Side-chain replacements in an antibody Fv modelled against ribosomal protein eL22

The starting design was an antibody Fv that sat against loops, helices and strands of the eukaryotic large ribosomal subunit protein eL22. All structures and binding effects described here were computed and are not experimental observations.

Target sequence: MSRGGSAGPAGAKGGKKKGATTFTIDCSKPVEDKIMDIASLEKFLQERIKVAGGKPGALGDAVTVSRDKNKITVTSEGPFSKRYLKYLTKKYLKKHNVRDWLRVIASNKERNVYELRYFNIAEKEGEEEE

Starting design: VH: QVQLVQSGAEVKKPGASVKVSCKASGYTFTNSLIHWVRQAPGQGLEWIGYIIVYKGSAYYNQKFKNRVTMTRDTSTSTAYMELSRLRSEDTAVYYCARSSLRSILSILRIDIWGQGTTLTVSS VL: DIQMTQSPSSLSASVGDRVTITCKASQSNSYFLLSRLNWYQQKPGKAPKLLIYAASSLQSGVPSRFSGSGSGTDFTLTISPVQAEDFATYYCQQASLTHYTFGAGTKLELK

The two are predicted to dock like this:
């Protein structure tokens, strides 16, 4: 849907903003390591997301959950909290008992991007031989 | 060489507790999980749980209903398993075993085993 | 808890045979366990030894006559050809980072 034009010389200003907020969960690490099936998280989010006053999974046109290779994309036409997405992703990790091994980390590089990262052990990075 | 050496055989009465030790050598102890696995006479292997050595937190098989506690002492490179309210069914060989934390994938396999500690629970 | 059903419970074979041992999980954990089943060998009086990890990856130092396959709920260990030192008990084990479940074991005996 394209942007509506401003037409009022009567001082009214503003166009109808077309667009949605997109959030991404980058699952590259666990998916490439074959720890995780990305479709499983996609399905979990499709089934669990609540839209204002709705039942879990009743997304309608308000929220779209899709995947592109190793990433999950959540697009919302209305209000949608990225904190809520983090919460649900953490619930997914808890369901699979991997919270001590995987964390949902906000990206420093891109707004609205979360990454699934392993819990790092400092000694692991410095130890090449036993 | 990488090895796990366990404490000696134990004989206990029902209702008592036992604490088995597992001393690691030849690798960086804090860069590992220590599992405990038991095997009753003539039976298969039964996983009891593991401890994340650097963190000190443990994950237990639900079957053991808060009867098991896993700890470690990083200064002595030693892991411990304590099993309380012993029953005759707890008679078994108890193994400690390691998963390396070098990668997430190494965590998913148990690559080094101790020699086992025989526990006999009898009246 | 995921339960592992291992079959057969025992089998007899001659040196040179091809043997197959199966392991079935009570439910698929494919979204976090796509290939994370392990196989162990245990001889009497000894601790188990790791043979196969991640369903099909051969542990260092294990002979290539051991192979693993499978996914989802159904997994297979194959020994071909069987050697004299292979008569032992074999265990499958499913790992999910925080849960580790062994099968009941398969005893391979000399015919």
């Amino acid at each position: 849907m394209s942007r509506g034009g401003s037409a009022g010389p009567a001082g009214a200003k503003g166009g109808k903003k077309k667009g949605a907020t997109t959030f991404t969960i980058d699952c590259s690490k666990p998916v490439e390591d074959k720890i995780m099936d990305i479709a499983s998280l996609e399905k979990f989010l499709q089934e669990r997301i609540k839209v204002a006053g709705g039942k879990p999974g009743a997304l309608g046109d308000a929220v779209t959950v899709s995947r592109d290779k190793n990433k999950i994309t959540v697009t919302s036409e209305g209000p949608f909290s990225k904190r809520y997405l983090k919460y649900l992703t953490k619930k997914y990790l808890k369901k699979h008992n991997v919270r001590d091994w995987l964390r949902v980390i906000a990206s420093n590089k891109e707004r609205n991007v979360y990454e699934l990262r392993y819990f790092n052990i400092a000694e692991k990075e410095g130890e090449e031989e036993e | 060489q990488v090895q796990l050496v366990q404490s000696g055989a134990e004989v206990k009465k029902p209702g008592a507790s036992v604490k088995v030790s597992c001393k690691a050598s030849g690798y960086t102890f804090t860069n590992s999980l220590i599992h405990w696995v038991r095997q009753a006479p003539g039976q298969g292997l039964e996983w009891i749980g593991y401890i994340i050595v650097y963190k000190g937190s443990a994950y237990y098989n639900q079957k053991f209903k808060n009867r098991v506690t896993m700890t470690r002492d990083t200064s002595t490179s030693t892991a411990y398993m304590e099993l309380s309210r012993l029953r005759s069914e707890d008679t078994a060989v108890y193994y400690c075993a390691r998963s390396s934390l070098r990668s997430i994938l190494s965590i998913l396999r148990i690559d080094i085993w101790g020699q086992g500690t025989t526990l006999t629970v009898s009246s | 808890d995921i339960q592992m059903t291992q079959s057969p419970s025992s089998l007899s074979a001659s040196v040179g045979d091809r043997v197959t041992i199966t392991c079935k999980a009570s439910q698929s954990n494919s979204y976090f366990l796509l290939s994370r089943l392990n196989w162990y060998q245990q001889k009497p009086g000894k601790a188990p030894k790791l043979l196969i990890y991640a369903a099909s990856s051969l542990q260092s130092g294990v002979p290539s006559r051991f192979s693993g396959s499978g996914s989802g709920t159904d997994f297979t260990l194959t020994i071909s050809p069987v050697q004299a030192e292979d008569f032992a008990t074999y265990y499958c084990q499913q790992a999910s980072l925080t849960h580790y479940t062994f099968g009941a074991g398969t005893k391979l005996e000399l015919k």

Residues are numbered sequentially along each chain. Heavy-chain L33, Y50, I52, L101 and I107 and light-chain L97 gathered around target W101, while heavy-chain K55 and Y59 engaged the adjacent target D100. Heavy-chain I104 lay against target D33, I35 and Y118. In CDR-L1, light-chain Y31 made a backbone hydrogen bond with target D37, and light-chain F32 rested among target I35, M36, Y92, H96, V98 and L102.

Design 1 replaced Y with H at heavy-chain position 59, in CDR-H2, and predicted affinity increased. The tyrosine had touched and hydrogen-bonded to target D100, whereas the histidine hydrogen-bonded to both N97 and D100. Its compact ring, with two nitrogens, probably suited this polar pair. Nearby, heavy-chain S57 gained a hydrogen bond to target D100. This design became the running best.

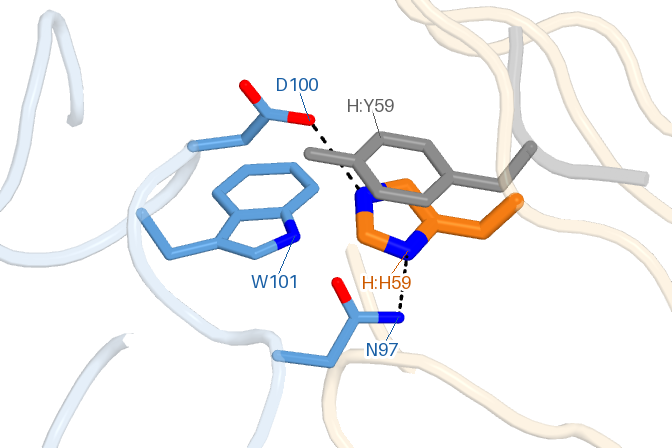
Y to H at heavy-chain position 59 beside target N97, D100 and W101, with the old side chain gray, the new one orange and target residues blue. Dashes in these pictures mark polar contacts in a single prediction; the text follows the consensus of the predictions, so the two can differ.

Design 2 combined K to Y at heavy-chain position 55 with L to F at light-chain position 97, and scored below the running best. The tyrosine exchanged a salt bridge with target D100 for a hydrogen bond to N120, and heavy-chain Y50, Y54 and S57 lost their hydrogen bonds to the target. The phenylalanine kept the leucine's contacts with target I35, V98 and W101. Disruption of the CDR-H2 polar network was a plausible cause, although neither replacement was tested alone. Both were dropped.

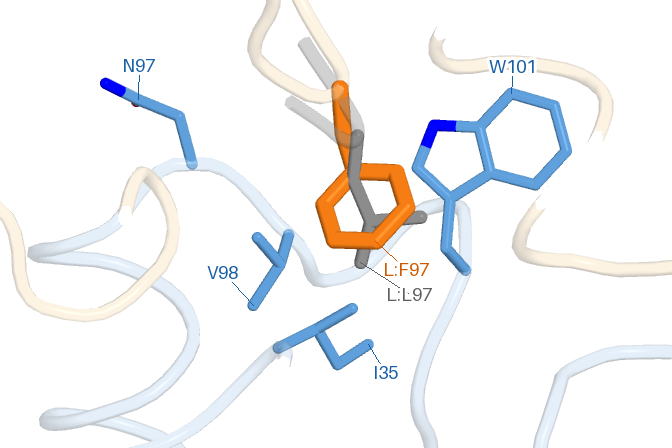
L to F at light-chain position 97, with target I35, N97, V98 and W101.

In design 3, R to G at heavy-chain position 102 and F to Y at light-chain position 32 left computed binding about the same. The arginine had only grazed target E127 and E129, but the phenylalanine had nestled among M36, Y92, H96, V98 and L102. Neither new residue held a lasting contact, so the contacts did not explain the unchanged result. Neither was kept.

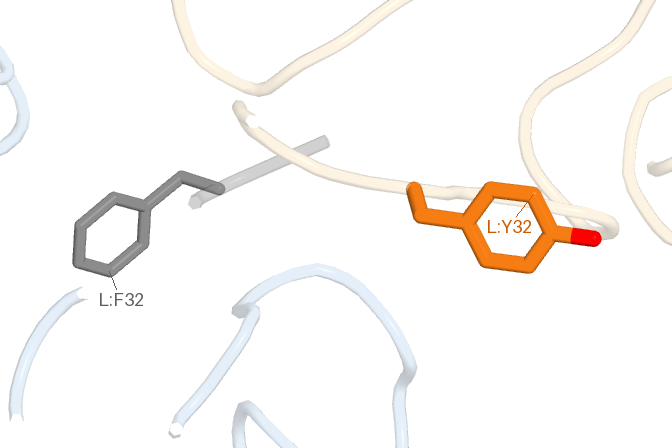
F to Y at light-chain position 32, with the old binder overlaid on the new pose.

Design 4, L to M at heavy-chain position 33 in CDR-H1, scored level with the running best and was not adopted. Both side chains leaned on target W101, suggesting that either medium-sized hydrophobic residue could serve there.

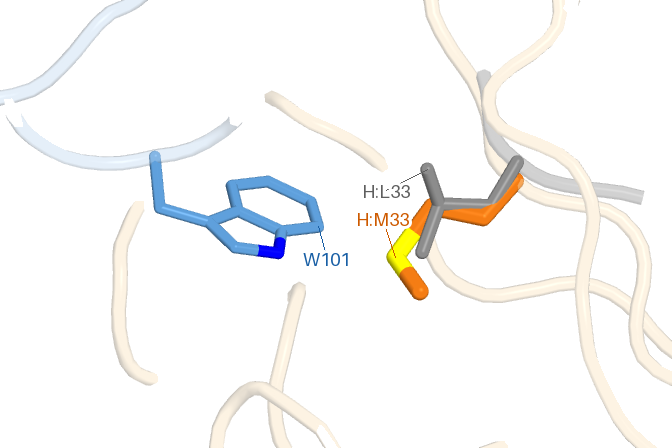
L to M at heavy-chain position 33, beside target W101.

With R to K at heavy-chain position 102 in CDR-H3, design 5 showed essentially no change in predicted affinity. Glancing contacts with target E127 and E129 gave way to equally faint ones with A122 and E130. The target's acidic tail appeared to offer little hold to either basic residue, and arginine stayed.

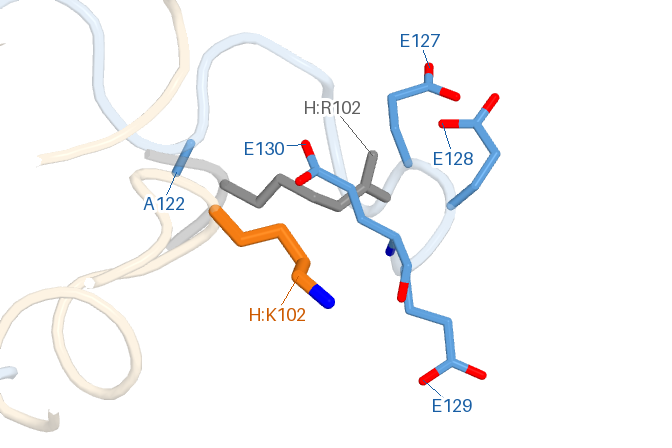
R to K at heavy-chain position 102, near target A122 and E127 to E130.

Design 6 introduced H to T at heavy-chain position 59, which was predicted to impair binding. The hydrogen bonds to target N97 and D100 disappeared, and threonine found no stable partner, presumably because it was too short to reach. Histidine was retained.

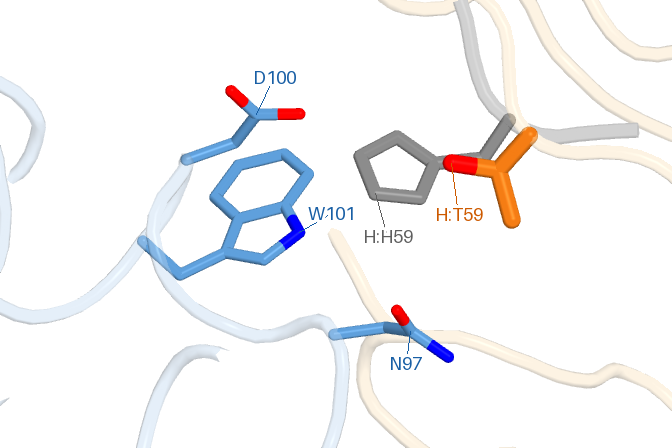
H to T at heavy-chain position 59, with target N97, D100 and W101.

Design 7 paired L to F at heavy-chain position 108 with F to I at light-chain position 32, and computed binding went up. In CDR-H3, the new phenylalanine pressed against target I35, which leucine had scarcely reached. The isoleucine gave up the packing of the light-chain ring and merely brushed target I35, M36 and D37. Elsewhere, heavy-chain L101 gained contact with target I121 and heavy-chain I104 with target W101, while light-chain Y31 lost its backbone hydrogen bond. Better CDR-H3 packing may have outweighed the losses, but this comparison could not separate the replacements. Both entered the running best.

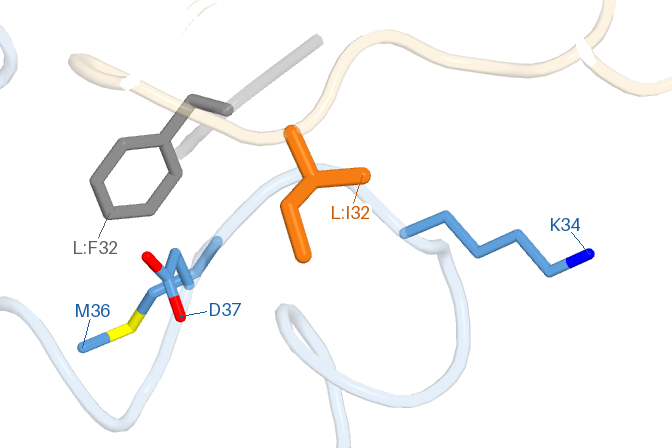
F to I at light-chain position 32 near target K34, M36 and D37, with the old binder overlaid on the new pose.

Design 8 carried Y to W at heavy-chain position 50 and S to N at light-chain position 30, and predicted affinity decreased sharply. The tyrosine had both packed against and hydrogen-bonded to target W101, whereas the serine had hardly met target H96. The new complex could not be placed reliably, so crowding by the larger tryptophan remained only a possibility. The pair was discarded.

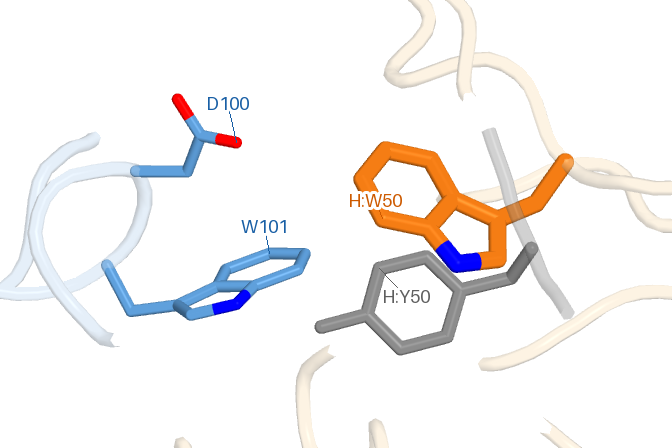
Y to W at heavy-chain position 50, with target D100 and W101.

Design 9, with S to R at position 57 and H to Y at position 59 of the heavy chain, scored far below the running best and was set aside. Arginine replaced the serine's hydrogen bond to target D100 with a salt bridge. Tyrosine kept a hydrogen bond to D100 but only rested against target N97. Two larger side chains may have overfilled this polar site, though their separate effects were unresolved.

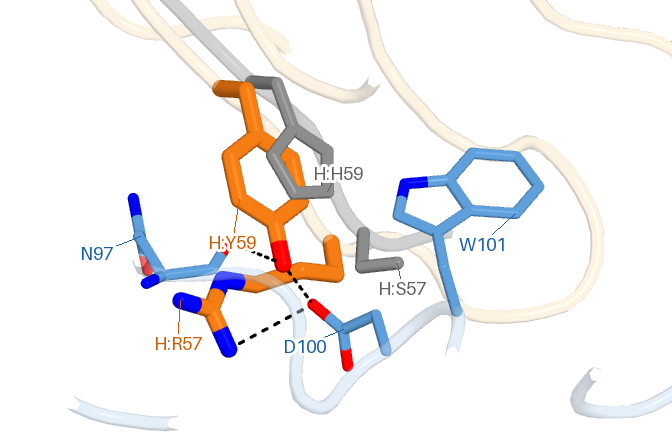
S to R at position 57 and H to Y at position 59 of the heavy chain, with target N97, D100 and W101.

In design 10, I to W at heavy-chain position 104 sent computed binding down steeply. Tryptophan preserved the contacts with target W101 and Y118 and added I121, so lost contacts did not account for the drop. Its rigid bulk may have fitted poorly between the target's aromatic rings. Isoleucine remained.

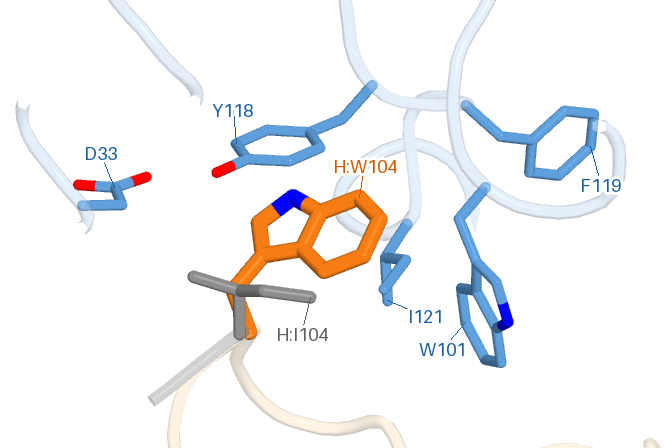
I to W at heavy-chain position 104, among target D33, W101, Y118, F119 and I121.

Design 11 changed I to L at light-chain position 32, and predicted affinity held steady. Leucine settled against target M36, Y92, H96 and V98, where isoleucine had made only marginal contacts. The fuller packing brought no evident benefit, and the running best stood.

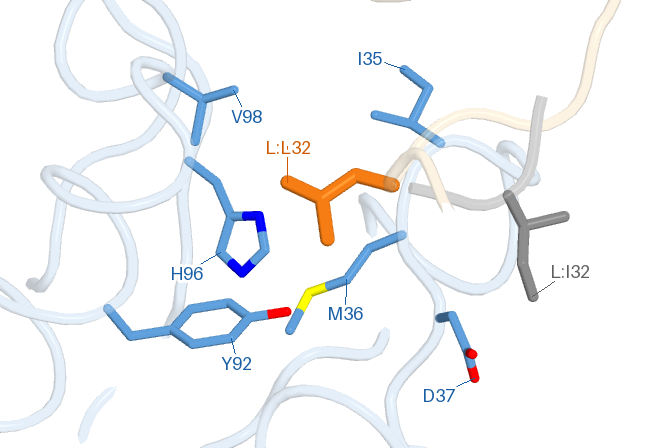
I to L at light-chain position 32 near target M36, Y92, H96 and V98, with the old binder overlaid on the new pose.

The replacement in design 12, I to F at heavy-chain position 52, was predicted to impair binding and was not retained. The ring still met target D100 and W101 and also reached F119, but the pose shifted. Making room for it may have displaced the antibody from a better fit.

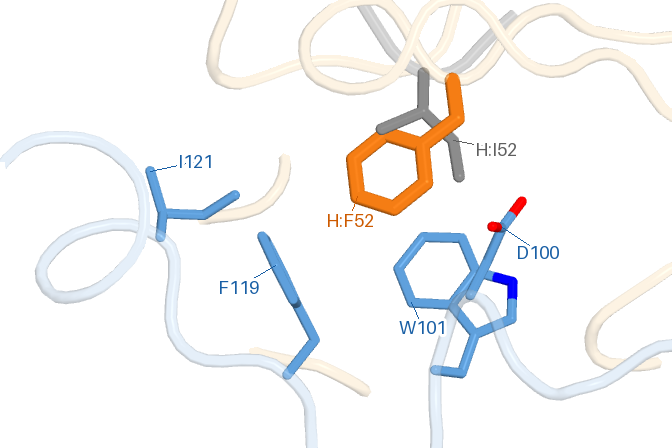
I to F at heavy-chain position 52, with target D100, W101, F119 and I121.

Design 13 changed I to F at light-chain position 32 and scored above the running best, which it replaced. The restored ring lay among target M36, Y92, H96, V98 and L102, and light-chain Y31 regained its backbone hydrogen bond with target D37. Leucine had not reached target L102, so the deeper fit may have mattered, although losing it had carried no net cost in design 3. Because design 13 differed from design 1 only by heavy-chain F108, it also showed that this residue was favorable on its own.

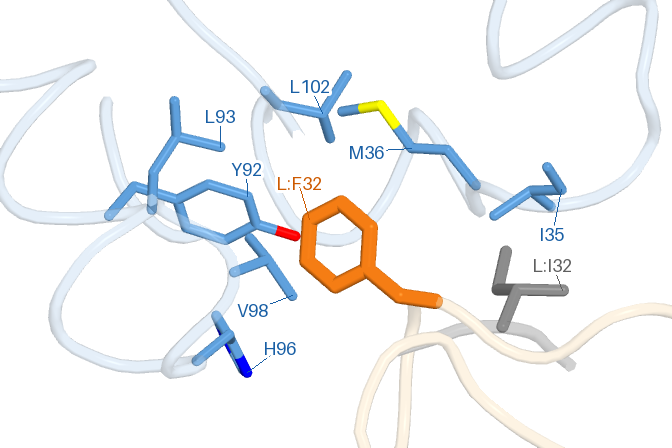
I to F at light-chain position 32 near target M36, Y92, H96, V98 and L102, with the old binder overlaid on the new pose.

For design 14, R to Y at light-chain position 36, computed binding was about unchanged. A hydrogen bond to the backbone of target D33 was exchanged for a hydrogen bond and packing with K34, apparently an even trade. Arginine was kept.

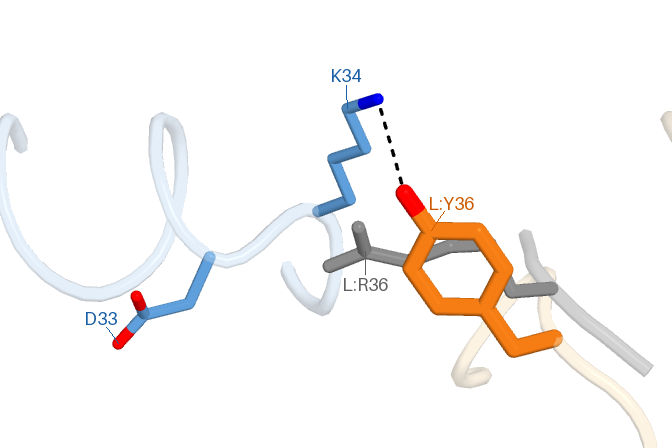
R to Y at light-chain position 36, beside target D33 and K34.

Design 15 joined Y to R at position 50 and I to A at position 104 of the heavy chain, and predicted affinity decreased greatly. Both original residues had bordered target W101, with the isoleucine also touching Y118 and I121. No dependable pose emerged. Loss of hydrophobic cover around target W101 was a likely cause, but neither replacement could be singled out, and both were rejected.

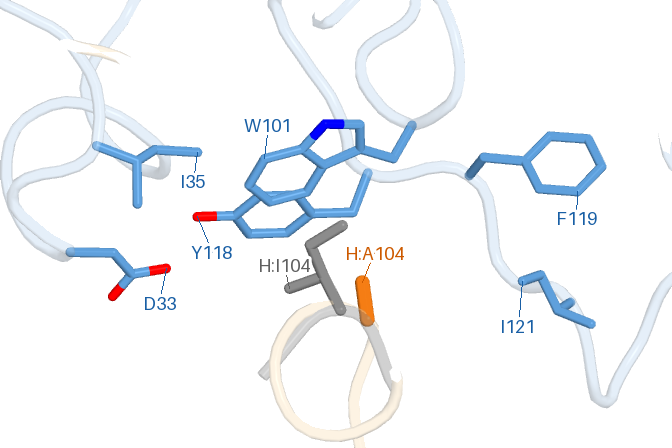
I to A at heavy-chain position 104, with target residues including W101, Y118 and I121.

Design 13 was the best overall and scored far above the start, with a moderately confident predicted interface. It differed from the start only in the heavy chain, by Y to H at position 59 and L to F at position 108.

Final design: VH: QVQLVQSGAEVKKPGASVKVSCKASGYTFTNSLIHWVRQAPGQGLEWIGYIIVYKGSAHYNQKFKNRVTMTRDTSTSTAYMELSRLRSEDTAVYYCARSSLRSILSIFRIDIWGQGTTLTVSS VL: DIQMTQSPSSLSASVGDRVTITCKASQSNSYFLLSRLNWYQQKPGKAPKLLIYAASSLQSGVPSRFSGSGSGTDFTLTISPVQAEDFATYYCQQASLTHYTFGAGTKLELK

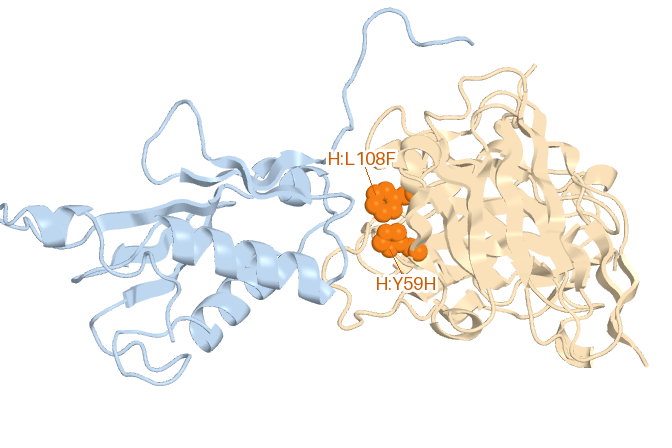
The whole final complex, with the target pale blue, the binder pale orange and side chains that differ from the start as orange spheres.

Overall, the predictions favored enclosing target W101 with heavy-chain Y50 and medium-sized aliphatic residues, notably heavy-chain I52 and I104. At target N97 and D100 they favored a hydrogen-bonding histidine at heavy-chain position 59, accompanied by S57 and K55. Phenylalanine was preferred at heavy-chain position 108, against target I35, and, with that in place, at light-chain position 32, reaching toward target L102. Heavy-chain positions 33 and 102 and light-chain position 36 tolerated the alternatives tried. The predictions disfavored bulky aromatics at heavy-chain positions 52 and 104, a short side chain at heavy-chain position 59, and paired replacements that disturbed heavy-chain Y50 or the polar network around target D100.